# Tuning a minibinder against protein thiJ

The target was protein thiJ from Gammaproteobacteria.

Target sequence: MSVSALVCLAPGSEETEAVTTIDILVRAGINVTTASVASDGALEIVCSRGVRLLADTRLVDVADQKFDVVVLPGGIKGAECFRDSPLLVATVEQTHKEGRLVAAICASPL

Starting binder sequence: GRHAIPFNISDGRMLLIVQADSVDEVKEILRENGVDPNVDDSLLSRPVVLFATLDKNGVYRPERIFPVPDD

Here is the predicted structure of the unmutated complex.
């Protein structure tokens, strides 16, 4: 019965927002999966200030799963990668269409 | 520390991640983000995850609160 969250990570994502969000969601009992949106399939994401994060999975490998909330952290370059990912755009559209939640930092193009 | 991460949800809801040193600070952060802090204090932990819905008066009303258990 616990809530599931997909936290997307892209090259240039704001690492403080991403890590703080993951930390608190997990501590609140929410099941968090982190997914790389990198086009080269890399699980290691170099964030906006150079912190390296290892995602749990690639987005392509969980794109057919249903998450209660899809979370898009900030970071200018990260947000551009999200906007430019056809798979993420499709995931966001499907999540919204099915009445599930897409949570994005202010001014998300998606 | 005192931190808040607001996420906008396209259907008029907000996911708010709050990290603060006291319940009073949590309430202050809620007010700063347009969220009505009039909730049972027992639901407000430090930190806390909450979903809030924008009402007709432009105020976010907490809808679902996920407290973080005490250490």
């Amino acid at each position: 019965m616990s809530v599931s969250a997909l936290v997307c990570l892209a090259p240039g994502s704001e690492e403080t927002e991403a890590v703080t969000t993951i930390d608190i969601l997990v501590r609140a009992g929410i099941n968090v999966t982190t997914a790389s949106v990198a086009s080269d399939g890399a699980l290691e994401i170099v964030c906006s200030r150079g912190v390296r994060l290892l995602a749990d999975t690639r987005l392509v490998d969980v794109a057919d799963q249903k998450f209660d909330v899809v979370v898009l952290p900030g970071g200018i370059k990260g947000a551009e990668c999200f906007r430019d990912s056809p798979l993420l755009v499709a995931t966001v559209e499907q999540t919204h269409k099915e009445g599930r939640l897409v949570a994005a930092i202010c001014a998300s193009p998606l | 520390g005192r931190h808040a991460i607001p996420f906008n949800i396209s259907d008029g809801r907000m996911l708010l991640i709050v990290q603060a040193d006291s319940v009073d600070e949590v309430k202050e952060i809620l007010r700063e983000n347009g969220v009505d802090p009039n909730v049972d204090d027992s639901l407000l932990s430090r930190p806390v995850v909450l979903f809030a819905t924008l009402d007709k008066n432009g105020v976010y009303r907490p809808e679902r609160i996920f407290p973080v258990p005490d250490d």

All structures and outcomes described here were computed from models of the binding interface, and none was measured.

## The first strand and the contacts with the target's helix

The first mutant, I5H, changed a residue in the binder's first strand that lay against E17 and T20 on a target helix. Predicted binding to the target was lower, so the starting design remained the baseline. H5 could not be placed reliably. A polar imidazole may be a poor substitute for isoleutine-like hydrocarbon packing against the nonpolar parts of glutamate and threonine.

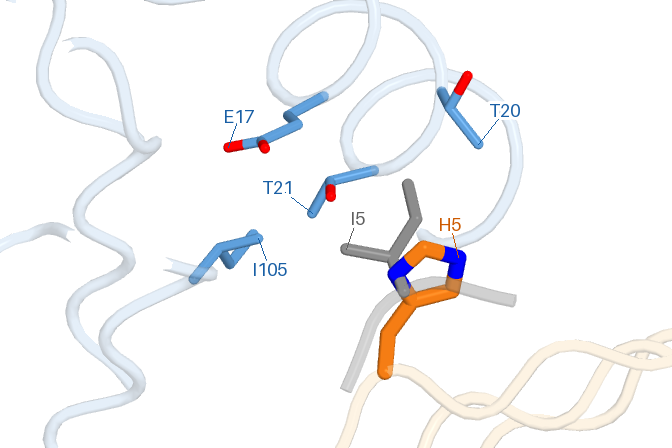
I5H is shown with the old side chain in gray, the new one in orange, and target E17, T20, T21 and I105 in blue. In every panel, a dashed line is a polar contact in that particular model; some don't hold up in repeat predictions, and the text doesn't count them.

P67K replaced a proline in the binder's fourth strand that only grazed target A28. The predictions marked it as affinity-enhancing, and it entered the baseline. K67 also just brushed A28, so the contacts did not explain the gain. Proline restricts the backbone and lacks an amide hydrogen, and the strand may have benefited from its removal.

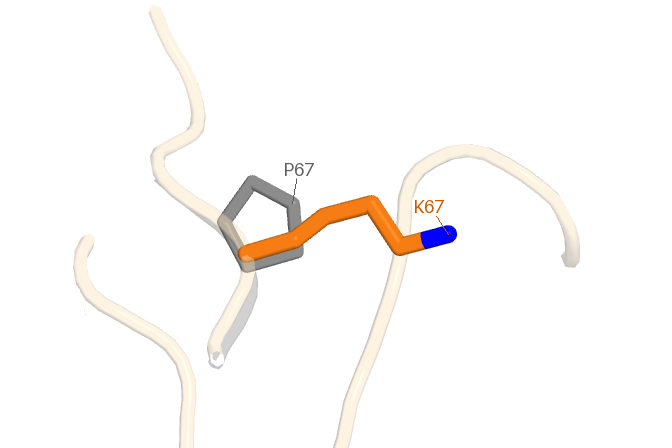
P67K is shown with no target residue near enough to be drawn.

F7I altered a first-strand phenylalanine nestled among target T21, V71, A103, A104 and I105. Computed affinity declined sharply, and F7 stayed. The model gave no dependable position for I7. Isoleucine is also hydrophobic, but it is shorter and branches near the backbone, so it probably could not fill the space between the target's helix and strands.

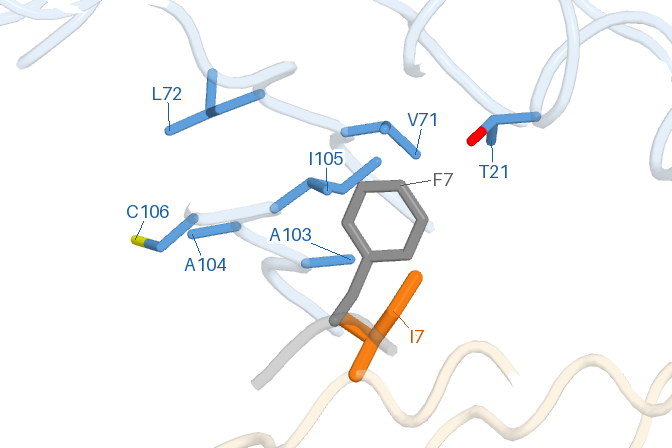
F7I is shown among target T21, V71, A103, A104 and I105.

P47D changed a third-strand proline that rested on I24 and R27 of the target helix. The modelled interaction was strengthened, and D47 joined K67 in the baseline. The aspartate kept the I24 contact and formed a salt bridge with R27, the likeliest source of the gain. Nearby, binder I17 picked up target T21, while binder V49 traded target A28 for I30.

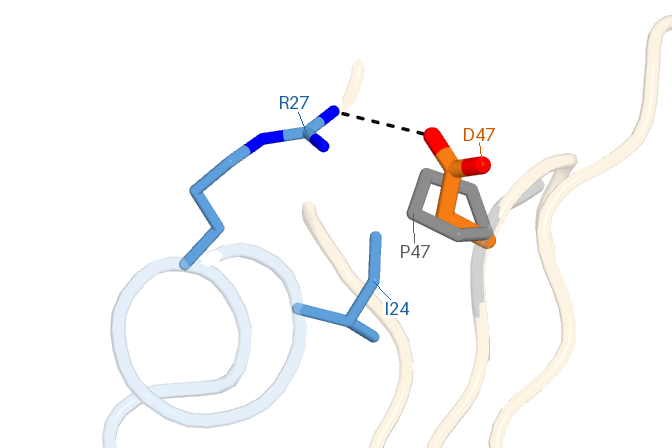
P47D is shown beside target I24 and R27.

## The loop near target H96 and the hydrophobic face

D11R changed a binder loop residue that made only glancing contact with target H96. Binding was predicted to be lower, and the mutation was dropped. R11 found no stable partner on the target. The contacts said little about the cause, though a long, positively charged side chain may be unwelcome so close in sequence to binder R13.

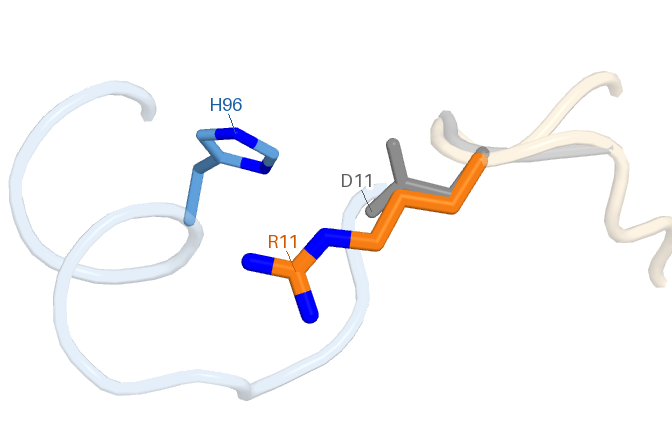
D11R is shown near target H96.

V49L lengthened a third-strand side chain that sat against target I24, L25 and I30. It was computed to be affinity-reducing, so V49 was kept. L49 held only I24, and binder L15 and I17 lost target A103 and L25, respectively. Binder S10 exchanged its hydrogen bond to target H96 for packing and gained hydrogen bonds to the target V102 backbone. Leucine seems to have shifted the sheet out of a fit that the compact valine allowed.

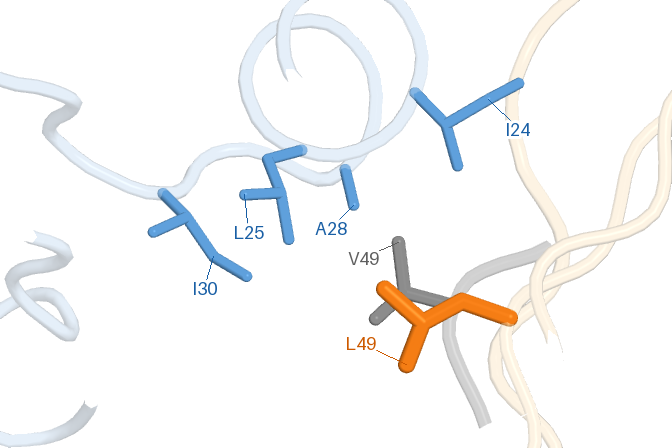
V49L is shown with target I24, L25, A28 and I30.

F7H put a different ring in place of the phenylalanine surrounded by target T21, V71, A103, A104 and I105. Predicted affinity fell steeply, and the baseline was unchanged. H7 retained only I105. Binder S10 lost its hydrogen bond to target H96, and new contacts from binder D11, R13 and V49 to target H96, G99 and A28, respectively, did not compensate. Together with F7I, this suggested that the pocket needs a side chain that is both large and nonpolar.

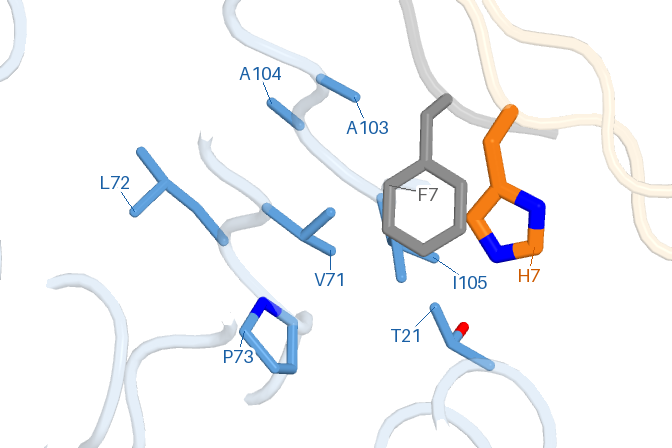
F7H is shown among target T21, V71, P73, A103, A104 and I105.

D11Q swapped the loop aspartate that skimmed target H96 for a neutral amide. The modelled interaction was essentially preserved, and the baseline kept D11. Q11 made no lasting target contact, while binder V49 regained target A28. The negative charge thus appeared dispensable, which pointed to arginine's own charge or size as the trouble in D11R.

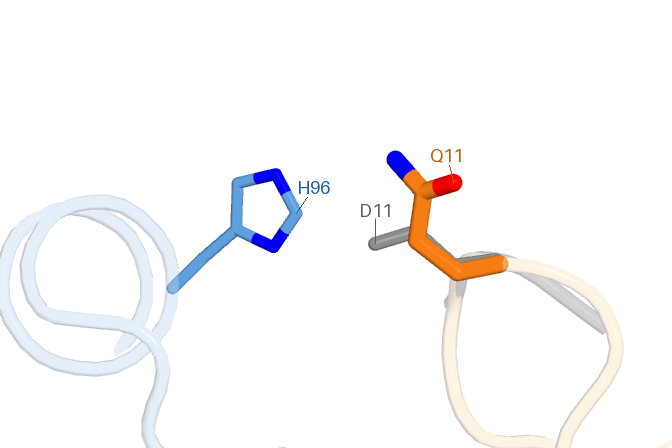
D11Q is shown near target H96.

F66W enlarged a fourth-strand ring that leaned on target V3 and I30. Expected binding was much lower, and F66 was retained. W66 touched the same residues, but binder I17 lost target L25 and binder V49 lost target I30. The larger indole may have propped the surfaces apart, keeping its own contacts at its neighbors' expense.

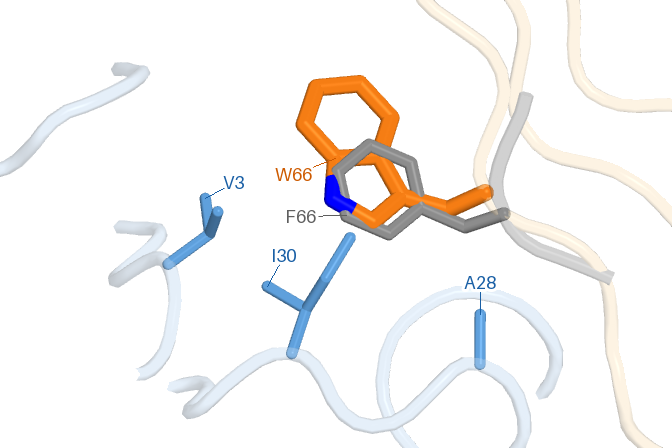
F66W is shown with target V3, A28 and I30.

## The surface around target L101

I9F replaced a first-strand isoleucine that lay across target L101 and A103. The predictions classed it as strongly affinity-reducing, and it was not carried forward. F9 kept those partners and added target V102, and binder R13 settled against L101, but binder S10 lost its hydrogen bond to target H96. The ring may have displaced the adjoining loop, so that touching more of the target came with a poorer fit.

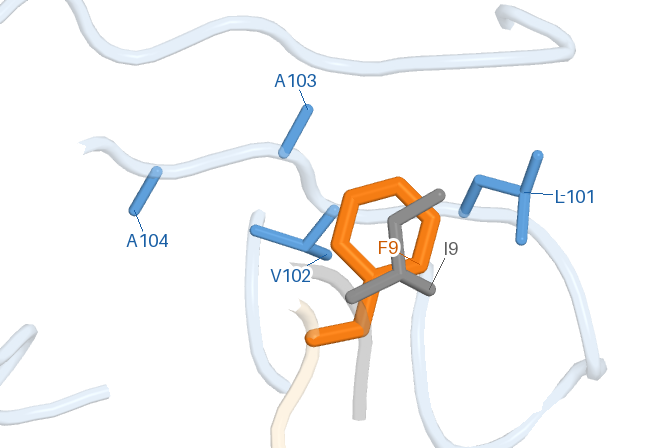
I9F is shown against target L101, V102, A103 and A104.

F51W enlarged the third-strand phenylalanine resting on target L101. Computed affinity declined markedly, and the baseline stood. W51 still met L101, while binder V49 lost target I30, as it had in F66W. Here too, extra bulk probably disturbed the surrounding packing without reaching anything new on the target.

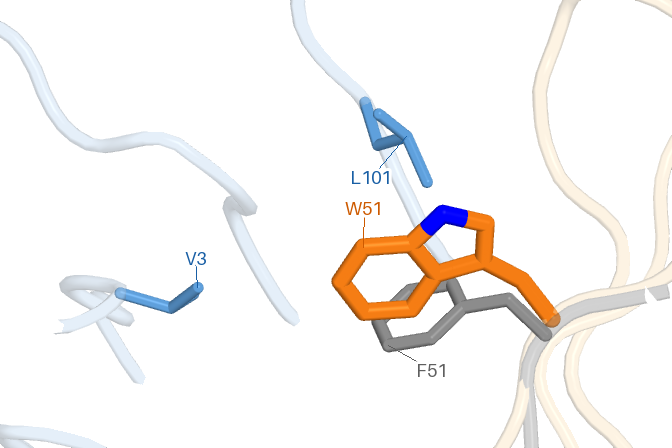
F51W is shown with target V3 and L101.

F51I exchanged that same ring on target L101 for a smaller, branched side chain. The predicted interaction was strengthened, and I51 joined D47 and K67 in the baseline. I51 only grazed L101, and binder V49 again lost target I30, so that loss alone was unlikely to explain F51W. Binder S10 now lay against target H96 and formed a backbone hydrogen bond with target V102. Less bulk, from a residue well suited to strands, may have let the loop settle closer to the target.

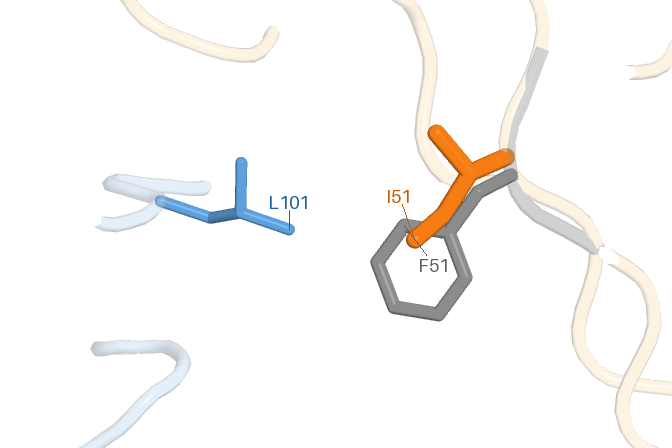
F51I is shown beside target L101.

## The first strand and its adjoining loop

S10D changed the loop serine that hydrogen-bonded to target H96, rested against it and paired with the backbone of target V102. Modelled binding was lower, so S10 stayed. D10 kept no consistent contact with the target. A small hydroxyl probably suits this close approach better than a carboxylate, which is larger and costly to remove from water.

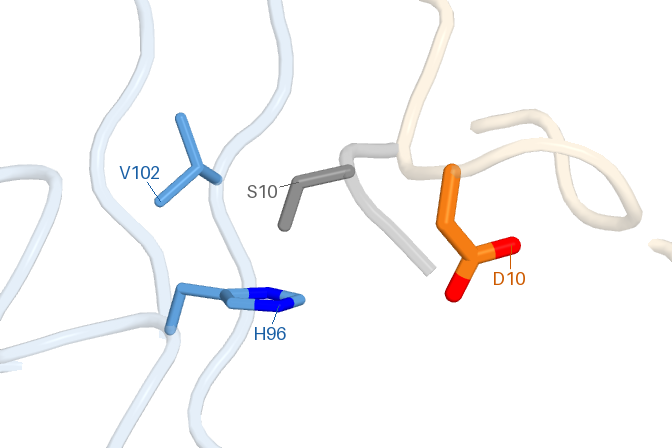
S10D is shown with target H96 and V102.

F7I came up again on the updated baseline, where F7 still sat among target T21, V71, A103, A104 and I105. It was again predicted to be strongly affinity-reducing and was discarded. As before, I7 had no reliable placement. The gains from P47D and F51I apparently had not relieved the binder's dependence on this phenyl ring.

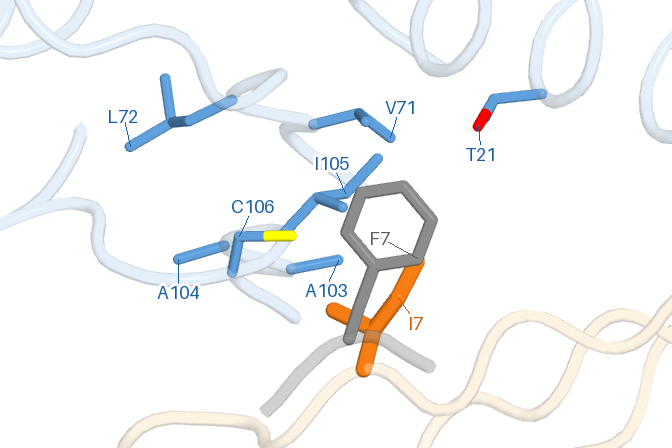
F7I is shown with target T21, V71, L72 and A103 through C106.

I5K put a positive charge where isoleucine lay against target E17 and T20. Predicted affinity dropped sharply, and I5 was kept. The position of K5 was uncertain, so there was no evidence of a salt bridge with E17. Both histidine and lysine had now fared poorly, suggesting that this site favors nonpolar packing even beside an acidic residue.

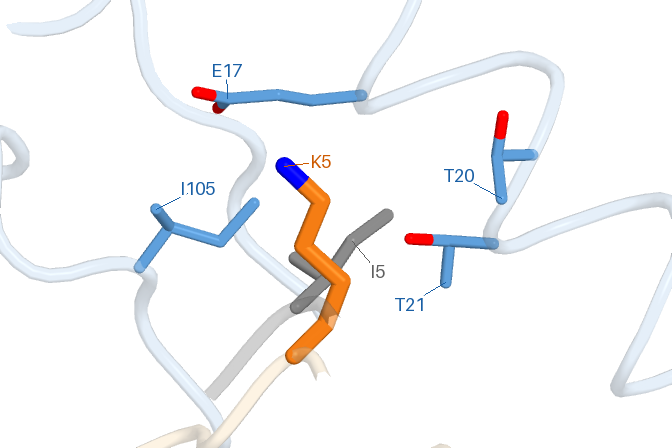
I5K is shown with target E17, T20, T21 and I105.

N8I replaced a first-strand asparagine that made a backbone hydrogen bond with target A104 and touched target C106. The computed interaction was greatly weakened, and N8 remained. I8 kept both interactions, leaving the loss unexplained by the contacts. One possibility is that this side of the strand needs a polar group or tolerates branching near the backbone poorly.

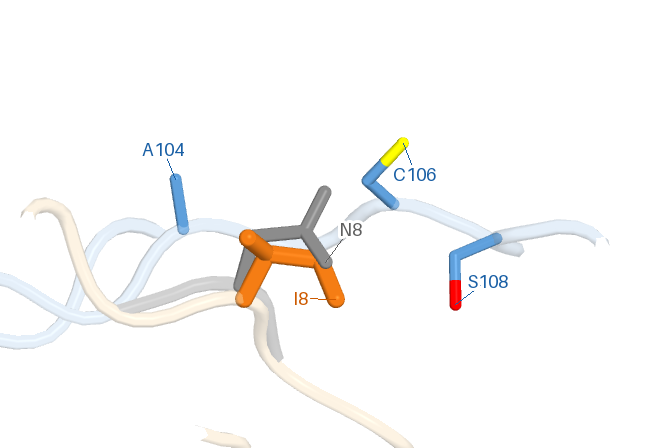
N8I is shown with target A104, C106 and S108.

## The third and fourth strands

K67W placed a large aromatic ring where lysine lightly touched target A28. Predicted binding was about steady, and the baseline kept K67. W67 likewise only skimmed A28. That such different side chains performed alike supported the idea that P67K had helped by removing proline rather than by adding charge.

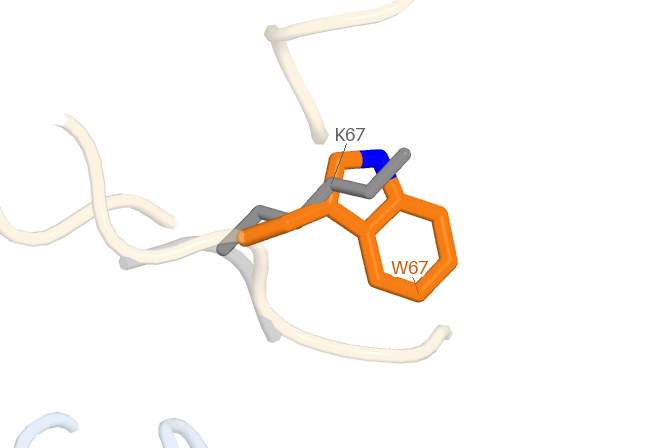
K67W is shown with no target residue close enough to appear.

I51Y restored a ring, now bearing a hydroxyl, where isoleucine scarcely reached target L101. The model marked it as strongly affinity-reducing, so I51 stayed. Y51 rested against L101, as phenylalanine and tryptophan had. Isoleucine outperformed all of these aromatics, suggesting that a ring here costs more in overall fit than its contact with L101 returns.

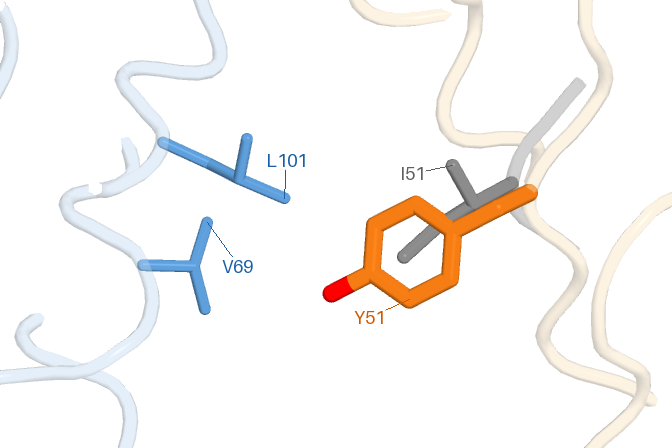
I51Y is shown with target V69 and L101.

## The interface as a whole

The best design carried P47D/F51I/P67K. It was predicted to bind far better than the starting design, and its interface was modelled with confidence.

Final binder sequence: GRHAIPFNISDGRMLLIVQADSVDEVKEILRENGVDPNVDDSLLSRDVVLIATLDKNGVYRPERIFKVPDD

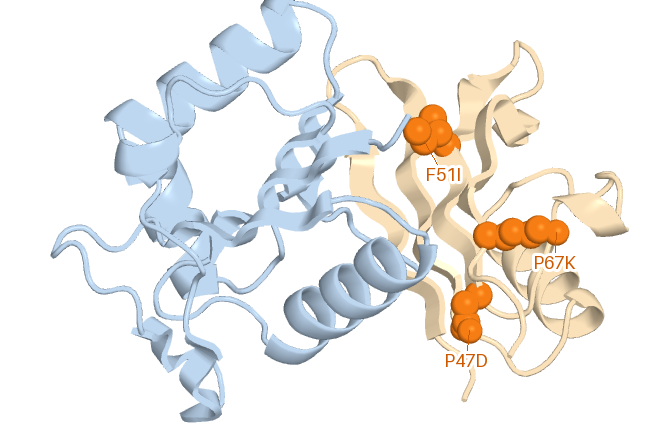
The final complex is shown with the target in pale blue, the binder in pale orange and the side chains that differ from the start as orange spheres.

The predictions favored a binder whose first strand and adjoining loop pair with the target backbone, through hydrogen bonds from binder P6, N8 and S10 to target C106, A104 and V102, respectively. Along this stretch of the binder they preferred a phenyl ring at position 7, aliphatic isoleucines at 5 and 9, asparagine at 8, and a small serine at 10 to engage target H96.

Against the target's helix and its surroundings, they favored an aspartate at binder position 47 to pair with target R27, a compact valine at 49 on target I24 and L25, and phenylalanine at 66 on target V3 and I30. Binder L15, I17, Q19 and V68 also made contact but were never varied. Binder position 51 did best with isoleucine, while 67 accepted lysine or tryptophan in place of proline.

The binder changes that the predictions disfavored were polar or charged residues at 5, smaller or more polar ones at 7, isoleucine at 8, aspartate at 10, arginine at 11, and extra bulk at 9, 49, 51 or 66. In these models, thiJ rewarded a filled hydrophobic pocket, a well-placed salt bridge and side chains compact enough to let the backbones meet.